Side-chain preferences of a minibinder against the antitoxin DinJ

The target is the antitoxin DinJ from the Terrabacteria group, possibly a single domain of it: MLIHISKINLIETMLKDTNINVRVNSDIKNEAETILNKLGLNLSSAIDLYLAQIIKTRGIPFEVKLPNEENKEKVLQIGQIINSLGGAPTTPELNKIIELYAQNDISYDVAIYAIKEILNK

The starting design is a 67-residue minibinder with three helices: PSPRERELRRQAIEAFAGLAREFPEVFGDEPEALRAFARYLDRIPPDIEPGLAALKFLAIVIARQQQ

Predicted starting complex, target first:
Amino acid sequence: MLIHISKINLIETMLKDTNINVRVNSDIKNEAETILNKLGLNLSSAIDLYLAQIIKTRGIPFEVKLPNEENKEKVLQIGQIINSLGGAPTTPELNKIIELYAQNDISYDVAIYAIKEILNK
Amino acid sequence: PSPRERELRRQAIEAFAGLAREFPEVFGDEPEALRAFARYLDRIPPDIEPGLAALKFLAIVIARQQQ
């Protein structure tokens, strides 16, 4: 009957009409699925949400940057090297700005702005 | 140096080149500032985050100029 065929075609048009095919690391996939299931989601619904957010924000809907978690320890090492090389102290204000950047509390551009403000005092 | 360390060094030099242009009153002559930064990179851990290396060198230069 034409009514059944038309209903099926309408449902298919209203739902989903194409695929996304990607290869992923199996451990990453399994861990992501476990987290999503705890939220009442799955990979299909998570991707639907991500695509909707890309369209809404006209970009990637989260910050994309490299991890900086090791920088705090390295800042301390650099301070020791600088003290041994020159004996010249850095100022407390500049050291604080560098620490904030190393901890991911401020961006590189914000650090530059803050240092410029110190120099204008 | 490892391939990762070479890439981090390249990124640090790129970051500092941009930073030197933001602080012309501190560095003045960009080619000389880049040479000084390269020597600084030789003395610090080779796996430092590039932006951190640039900002720390800037702080050192500022502190020395204030003396």

The site is largely helical and hydrophobic. Binder helix 3 lays L52, L55, K56, L58, A59 and I62 across a target surface that includes L94, I98, Y101, Y108, I115 and L119. Binder L19 and F23 meet target I112, while binder E22 forms a salt bridge with target K116. All structures and binding outcomes described here are computational estimates, and none has been measured. Each variant is made from the best design so far, the incumbent, and compared with it.

1. E49G is predicted to leave binding about the same. Glycine in this binder loop gives up a hydrogen bond and packing with target Y101. Binder I44 gains contact with target L85, which may offset this and other losses. The starting design remains the incumbent.

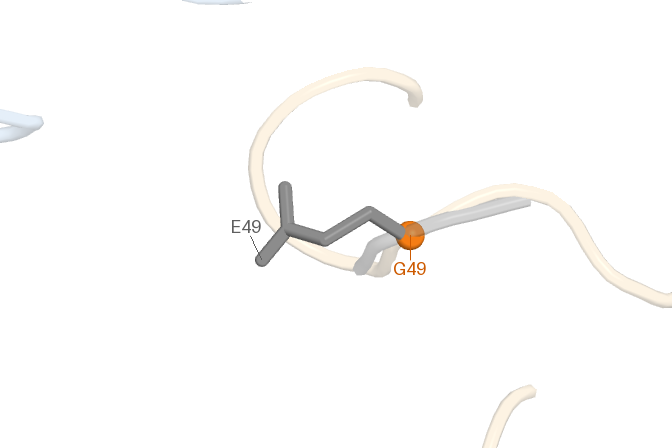
E49G, with the old binder laid onto the new pose and no target residue near enough to draw; close-ups show old side chains in gray, new ones in orange and target residues in blue. Throughout, dashed lines are the polar contacts of just the one model drawn; a bond that most other predictions lack is treated as absent in the text.

2. A63I, in helix 3, is predicted to weaken binding. Alanine only grazes target P89 and T90, whereas isoleucine presses against both and reaches L94. The branched side chain may be too bulky beside this target loop, and the edit is dropped.

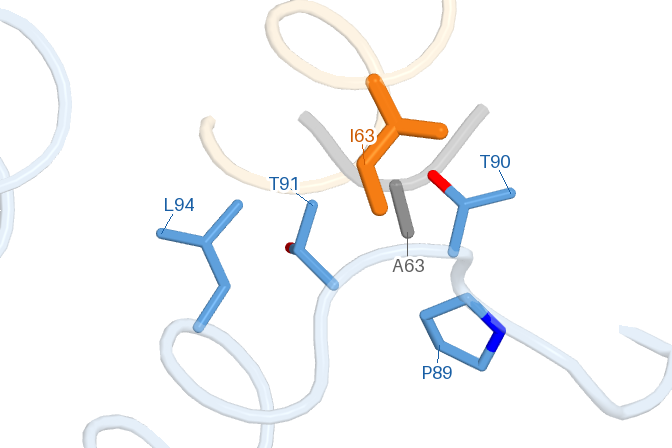
A63I beside target P89, T90, T91 and L94.

3. I48V is predicted to strengthen binding. In the loop before helix 3, isoleucine makes only glancing contact with target K74. With valine the pose shifts, and binder V48, I44 and K56 all settle against target L85. Better burial of that leucine may explain the gain, and this variant becomes the incumbent.

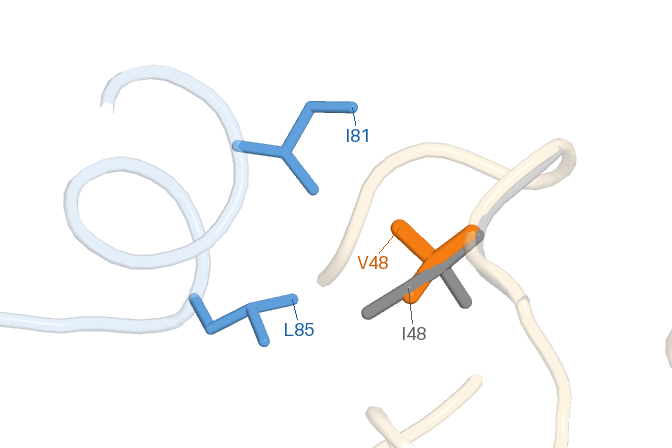
I48V with target I81 and L85, the old binder laid onto the new pose.

4. I60K diminishes predicted binding and is not kept. This helix 3 position trades packing against target A88 for hydrogen bonds to the backbone of L85 and G86. The pose moves and binder I44 and V48 leave target L85, suggesting that the polar bonds do not repay the lost hydrophobic contact.

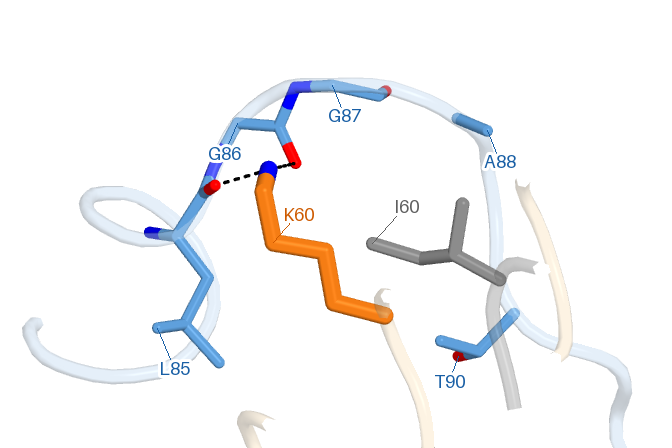
I60K near target L85, G86, G87, A88 and T90.

5. With L52Y, binding is predicted to weaken. The helix 3 leucine spans target I82, L85, Y101 and A102, but tyrosine meets only I98 and A102. The binder shifts, withdrawing its I44, V48 and K56 from target L85, perhaps because the ring does not fit the same space. Leucine stays.

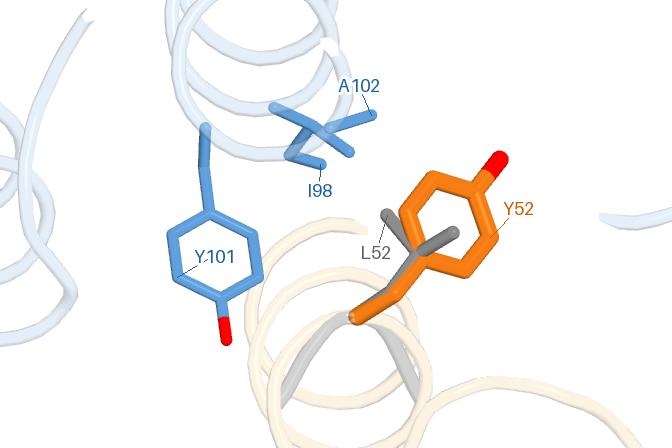
L52Y with target I98, Y101 and A102, the old binder laid onto the new pose.

6. Y40F/L55F/L58M/I62V is predicted to weaken binding greatly. Binder F40 replaces a hydrogen bond to the backbone of target L85 with packing, and F55 extends its reach to target I98, I112 and I115. Binder M58 and V62 keep their predecessors' partners, but L52 loses target Y101 and A102 and gains I78. The larger F55 may displace it, although no single edit can be blamed. The set is discarded.

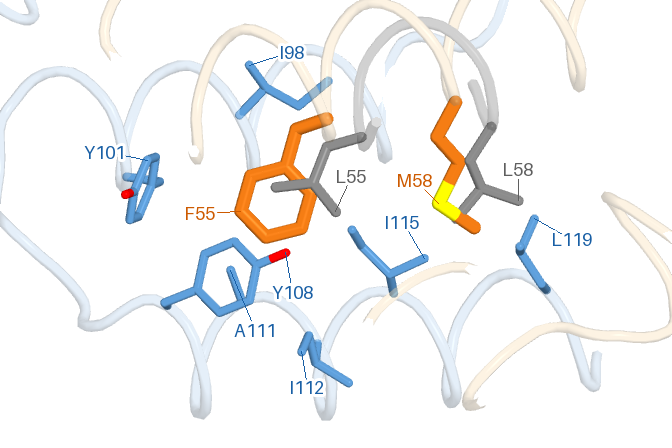
L55F and L58M among target I98, Y101, Y108, A111, I112, I115 and L119.

7. Y40F/G51R/K56Q/R64E is predicted to boost binding. Binder R51 lies against target Y101 and Y108, which glycine scarcely reached. In a shifted pose, binder F40 moves from target L85 to I78 and I82, and binder Q56 moves from L85 to target V75, I78 and I98. Binder E64 merely brushes target G87 and A88, while binder D47 gains a salt bridge with target K74. Covering the tyrosines plausibly helps, but the contributions cannot be separated. All four edits enter the incumbent.

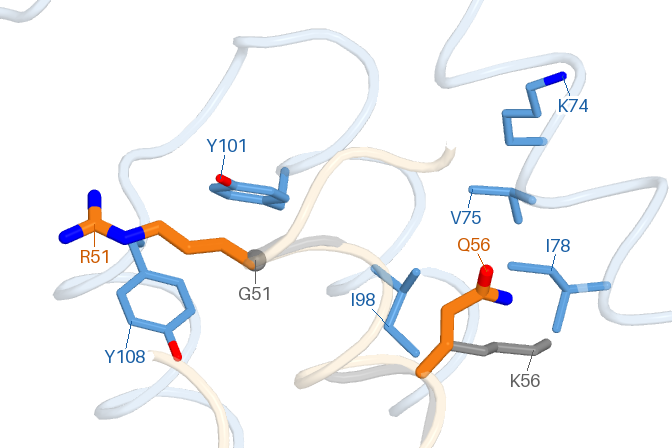
K56Q and G51R with target K74, V75, I78, I98, Y101 and Y108, the old binder laid onto the new pose.

8. For L19F/E22R/F40L/R51M, the prediction is much weaker binding. The charge reversal at binder position 22 swaps a salt bridge with target K116 for one with D109, and binder L40 holds target I82 but loses I78. Binder F19 adds target Y108, and M51 still meets both target tyrosines. Either loss could matter, and none of the edits is retained.

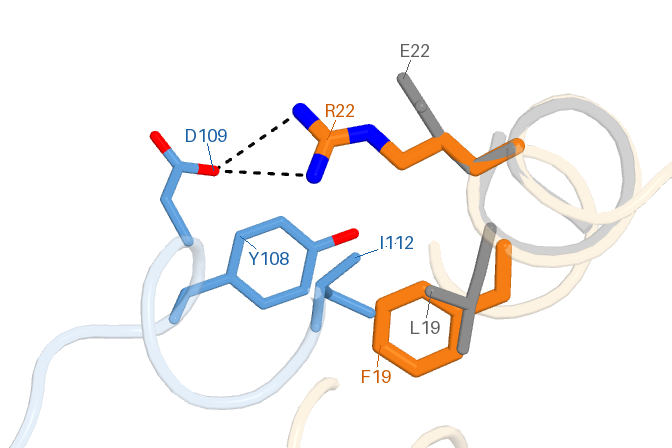
E22R and L19F with target Y108, D109 and I112, the old binder laid onto the new pose.

9. P31E has little effect on predicted binding. Neither residue at this helix 2 position makes lasting contact with the target, which probably explains the indifference. The incumbent stands.

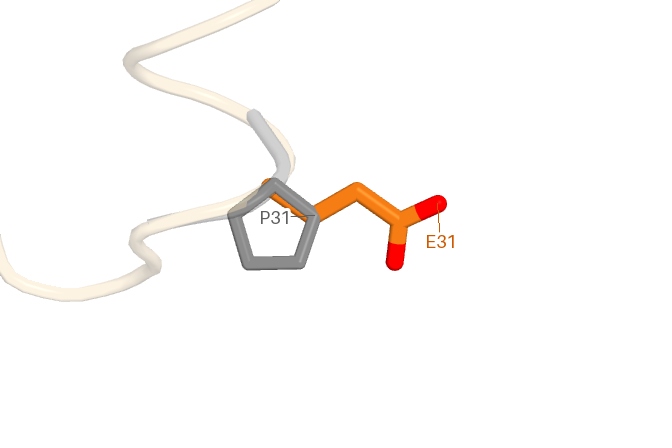
P31E, with no target residue near enough to draw.

10. F23Q/L58I/A59T/Q67M is predicted to diminish binding sharply. Binder F23, in the loop after helix 1, contacts target I112, I115, K116 and L119; glutamine keeps only K116, adding a hydrogen bond to it. Binder I58 loses target I115, T59 keeps target L94 but loses T90 and I98, and M67 only skims target A88. A broad loss of nonpolar packing is the likely cause, and the variant is set aside.

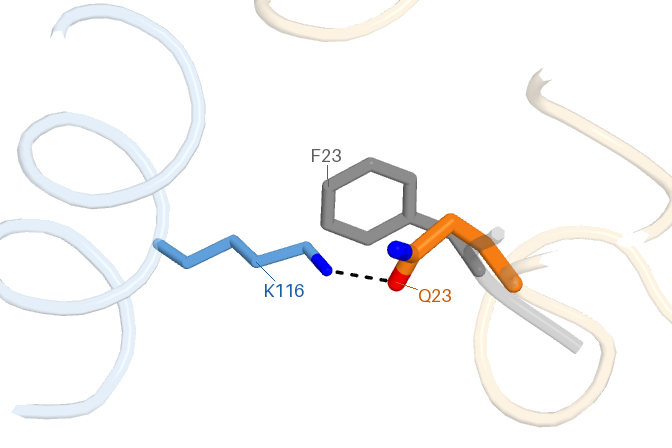
F23Q with target K116, the old binder laid onto the new pose.

11. D47T is predicted to strengthen binding. This loop position gives up its salt bridge with target K74, and its backbone hydrogen-bonds to target Q77. As the pose shifts, binder F40 and I44 move from target I78 to I81, with F40 also reaching L85. Removing the charge may free the loop to seat more favorably. The variant becomes the incumbent.

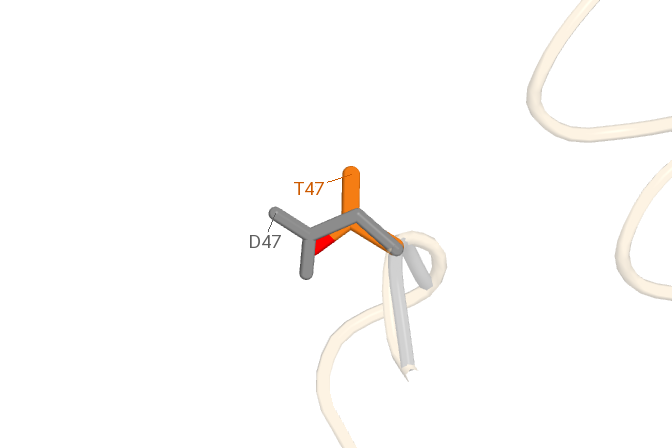
D47T, with the old binder laid onto the new pose and no target residue near enough to draw.

12. R51I is predicted to weaken binding. Isoleucine still touches target Y101 and Y108, but binder E49 loses its hydrogen bond to Y101 and binder L52 loses its packing there. The long, charged arginine may help organize these neighbors, and it is retained.

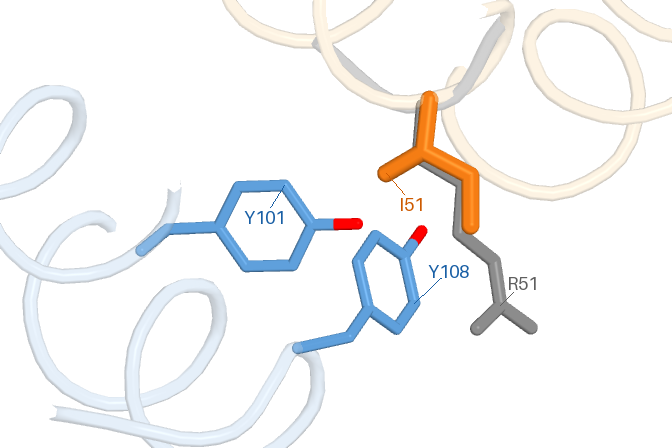
R51I beside target Y101 and Y108.

13. F40L diminishes predicted binding. Phenylalanine in helix 2 covers target I81 and L85, whereas leucine reaches only L85, and binder I44 loses that residue. The breadth of the ring appears to hold this hydrophobic cluster together, so F40 stays.

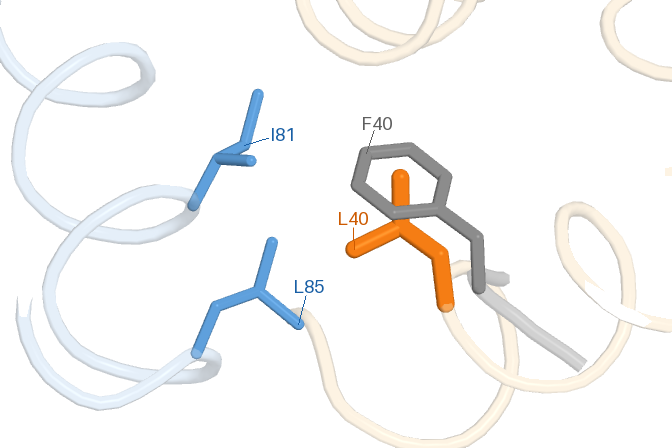
F40L beside target I81 and L85.

14. With T47N, predicted binding is essentially unchanged. The backbone hydrogen bond to target Q77 persists, although binder I60 loses target P89. Either small, neutral polar side chain seems able to support this main-chain contact. The incumbent keeps threonine.

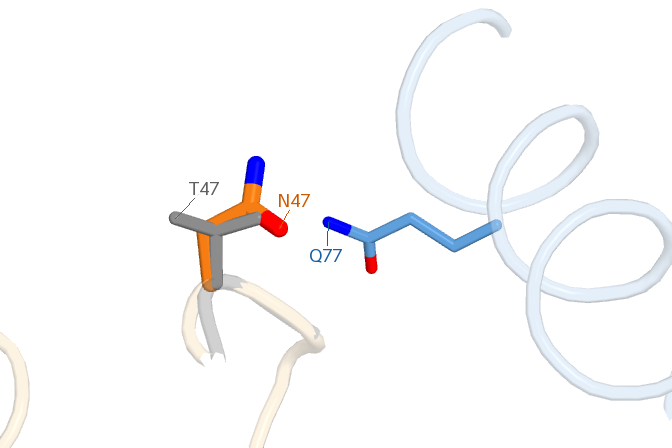
T47N beside target Q77.

15. V48K is predicted to weaken binding severely. Valine rests against target Q77 and I81, while lysine finds no stable partner. Binder T47 and E49 lose their backbone hydrogen bonds to Q77, and binder P45 leaves target Q80. A charge at this nonpolar contact probably unseats the loop, and the edit is rejected.

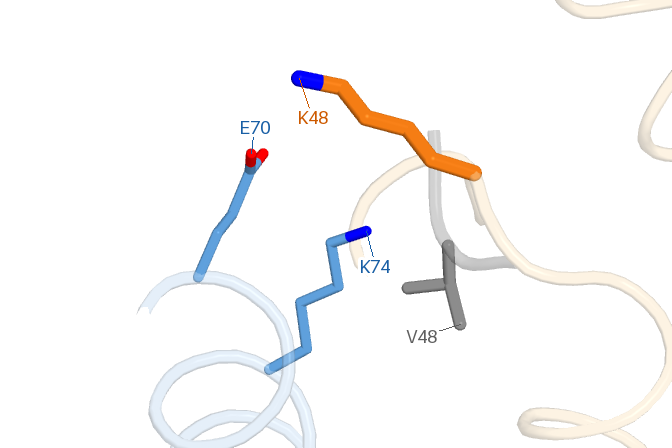
V48K with target E70 and K74, the old binder laid onto the new pose.

16. E22F/E25Q/E49L/R51I is predicted to diminish binding greatly. No reliable pose emerges, so the new contacts cannot be described. The edits remove the side chains behind the salt bridge to target K116 and the hydrogen bond to target Y101, and include R51I, already unfavorable alone. These costs may add up. The incumbent is unchanged.

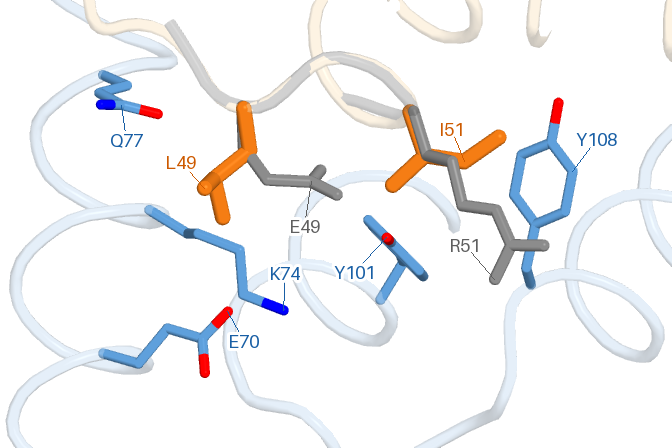
R51I and E49L with target E70, K74, Q77, Y101 and Y108, the variant laid onto the earlier design's pose.

17. V48I leaves predicted binding about level, and valine stays. Isoleucine keeps the contacts with target Q77 and I81, though binder P45 loses target Q80. The advantage of valine in variant 3 therefore seems to depend on the surrounding sequence and pose.

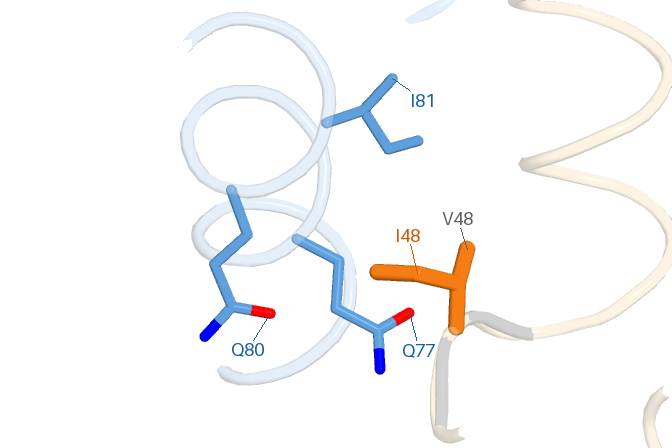
V48I beside target Q77, Q80 and I81.

The best design overall is variant 11, which carries Y40F/D47T/I48V/G51R/K56Q/R64E. It has a confidently modelled interface and is predicted to bind far more strongly than the starting design.

Its sequence is: PSPRERELRRQAIEAFAGLAREFPEVFGDEPEALRAFARFLDRIPPTVEPRLAALQFLAIVIAEQQQ

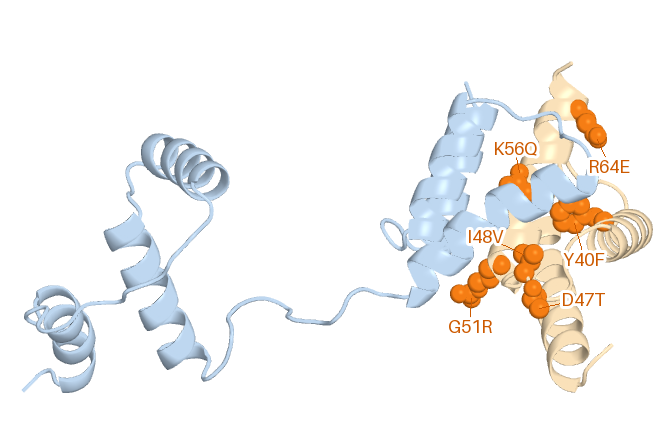
The final complex, with the target in pale blue, the binder in pale orange and side chains that differ from the start as orange spheres.

Against DinJ, the predictions favor a binder that covers three largely hydrophobic patches. At target Q77, I81 and L85, they favor an aromatic residue at binder position 40, supported by I44, with valine or isoleucine at 48. A neutral threonine or asparagine at 47 suits the pose in which the loop backbone bonds to Q77. At target Y101 and Y108, they favor arginine at binder position 51 and leucine at 52, alongside L55. At target I112, I115, K116 and L119, the favored design retains binder F23, L58 and the E22 salt bridge, although these were altered only in combination with other edits.

Beside the target loop from A88 to T90, the predictions prefer a nonpolar residue at binder position 60 and a small one at 63. They argue against lysine at 48 or 60, added bulk at 52 or 63, and shorter aliphatic replacements for F40 or R51. An extra contact or hydrogen bond is not enough to improve predicted binding, particularly when neighboring residues lose their packing in exchange.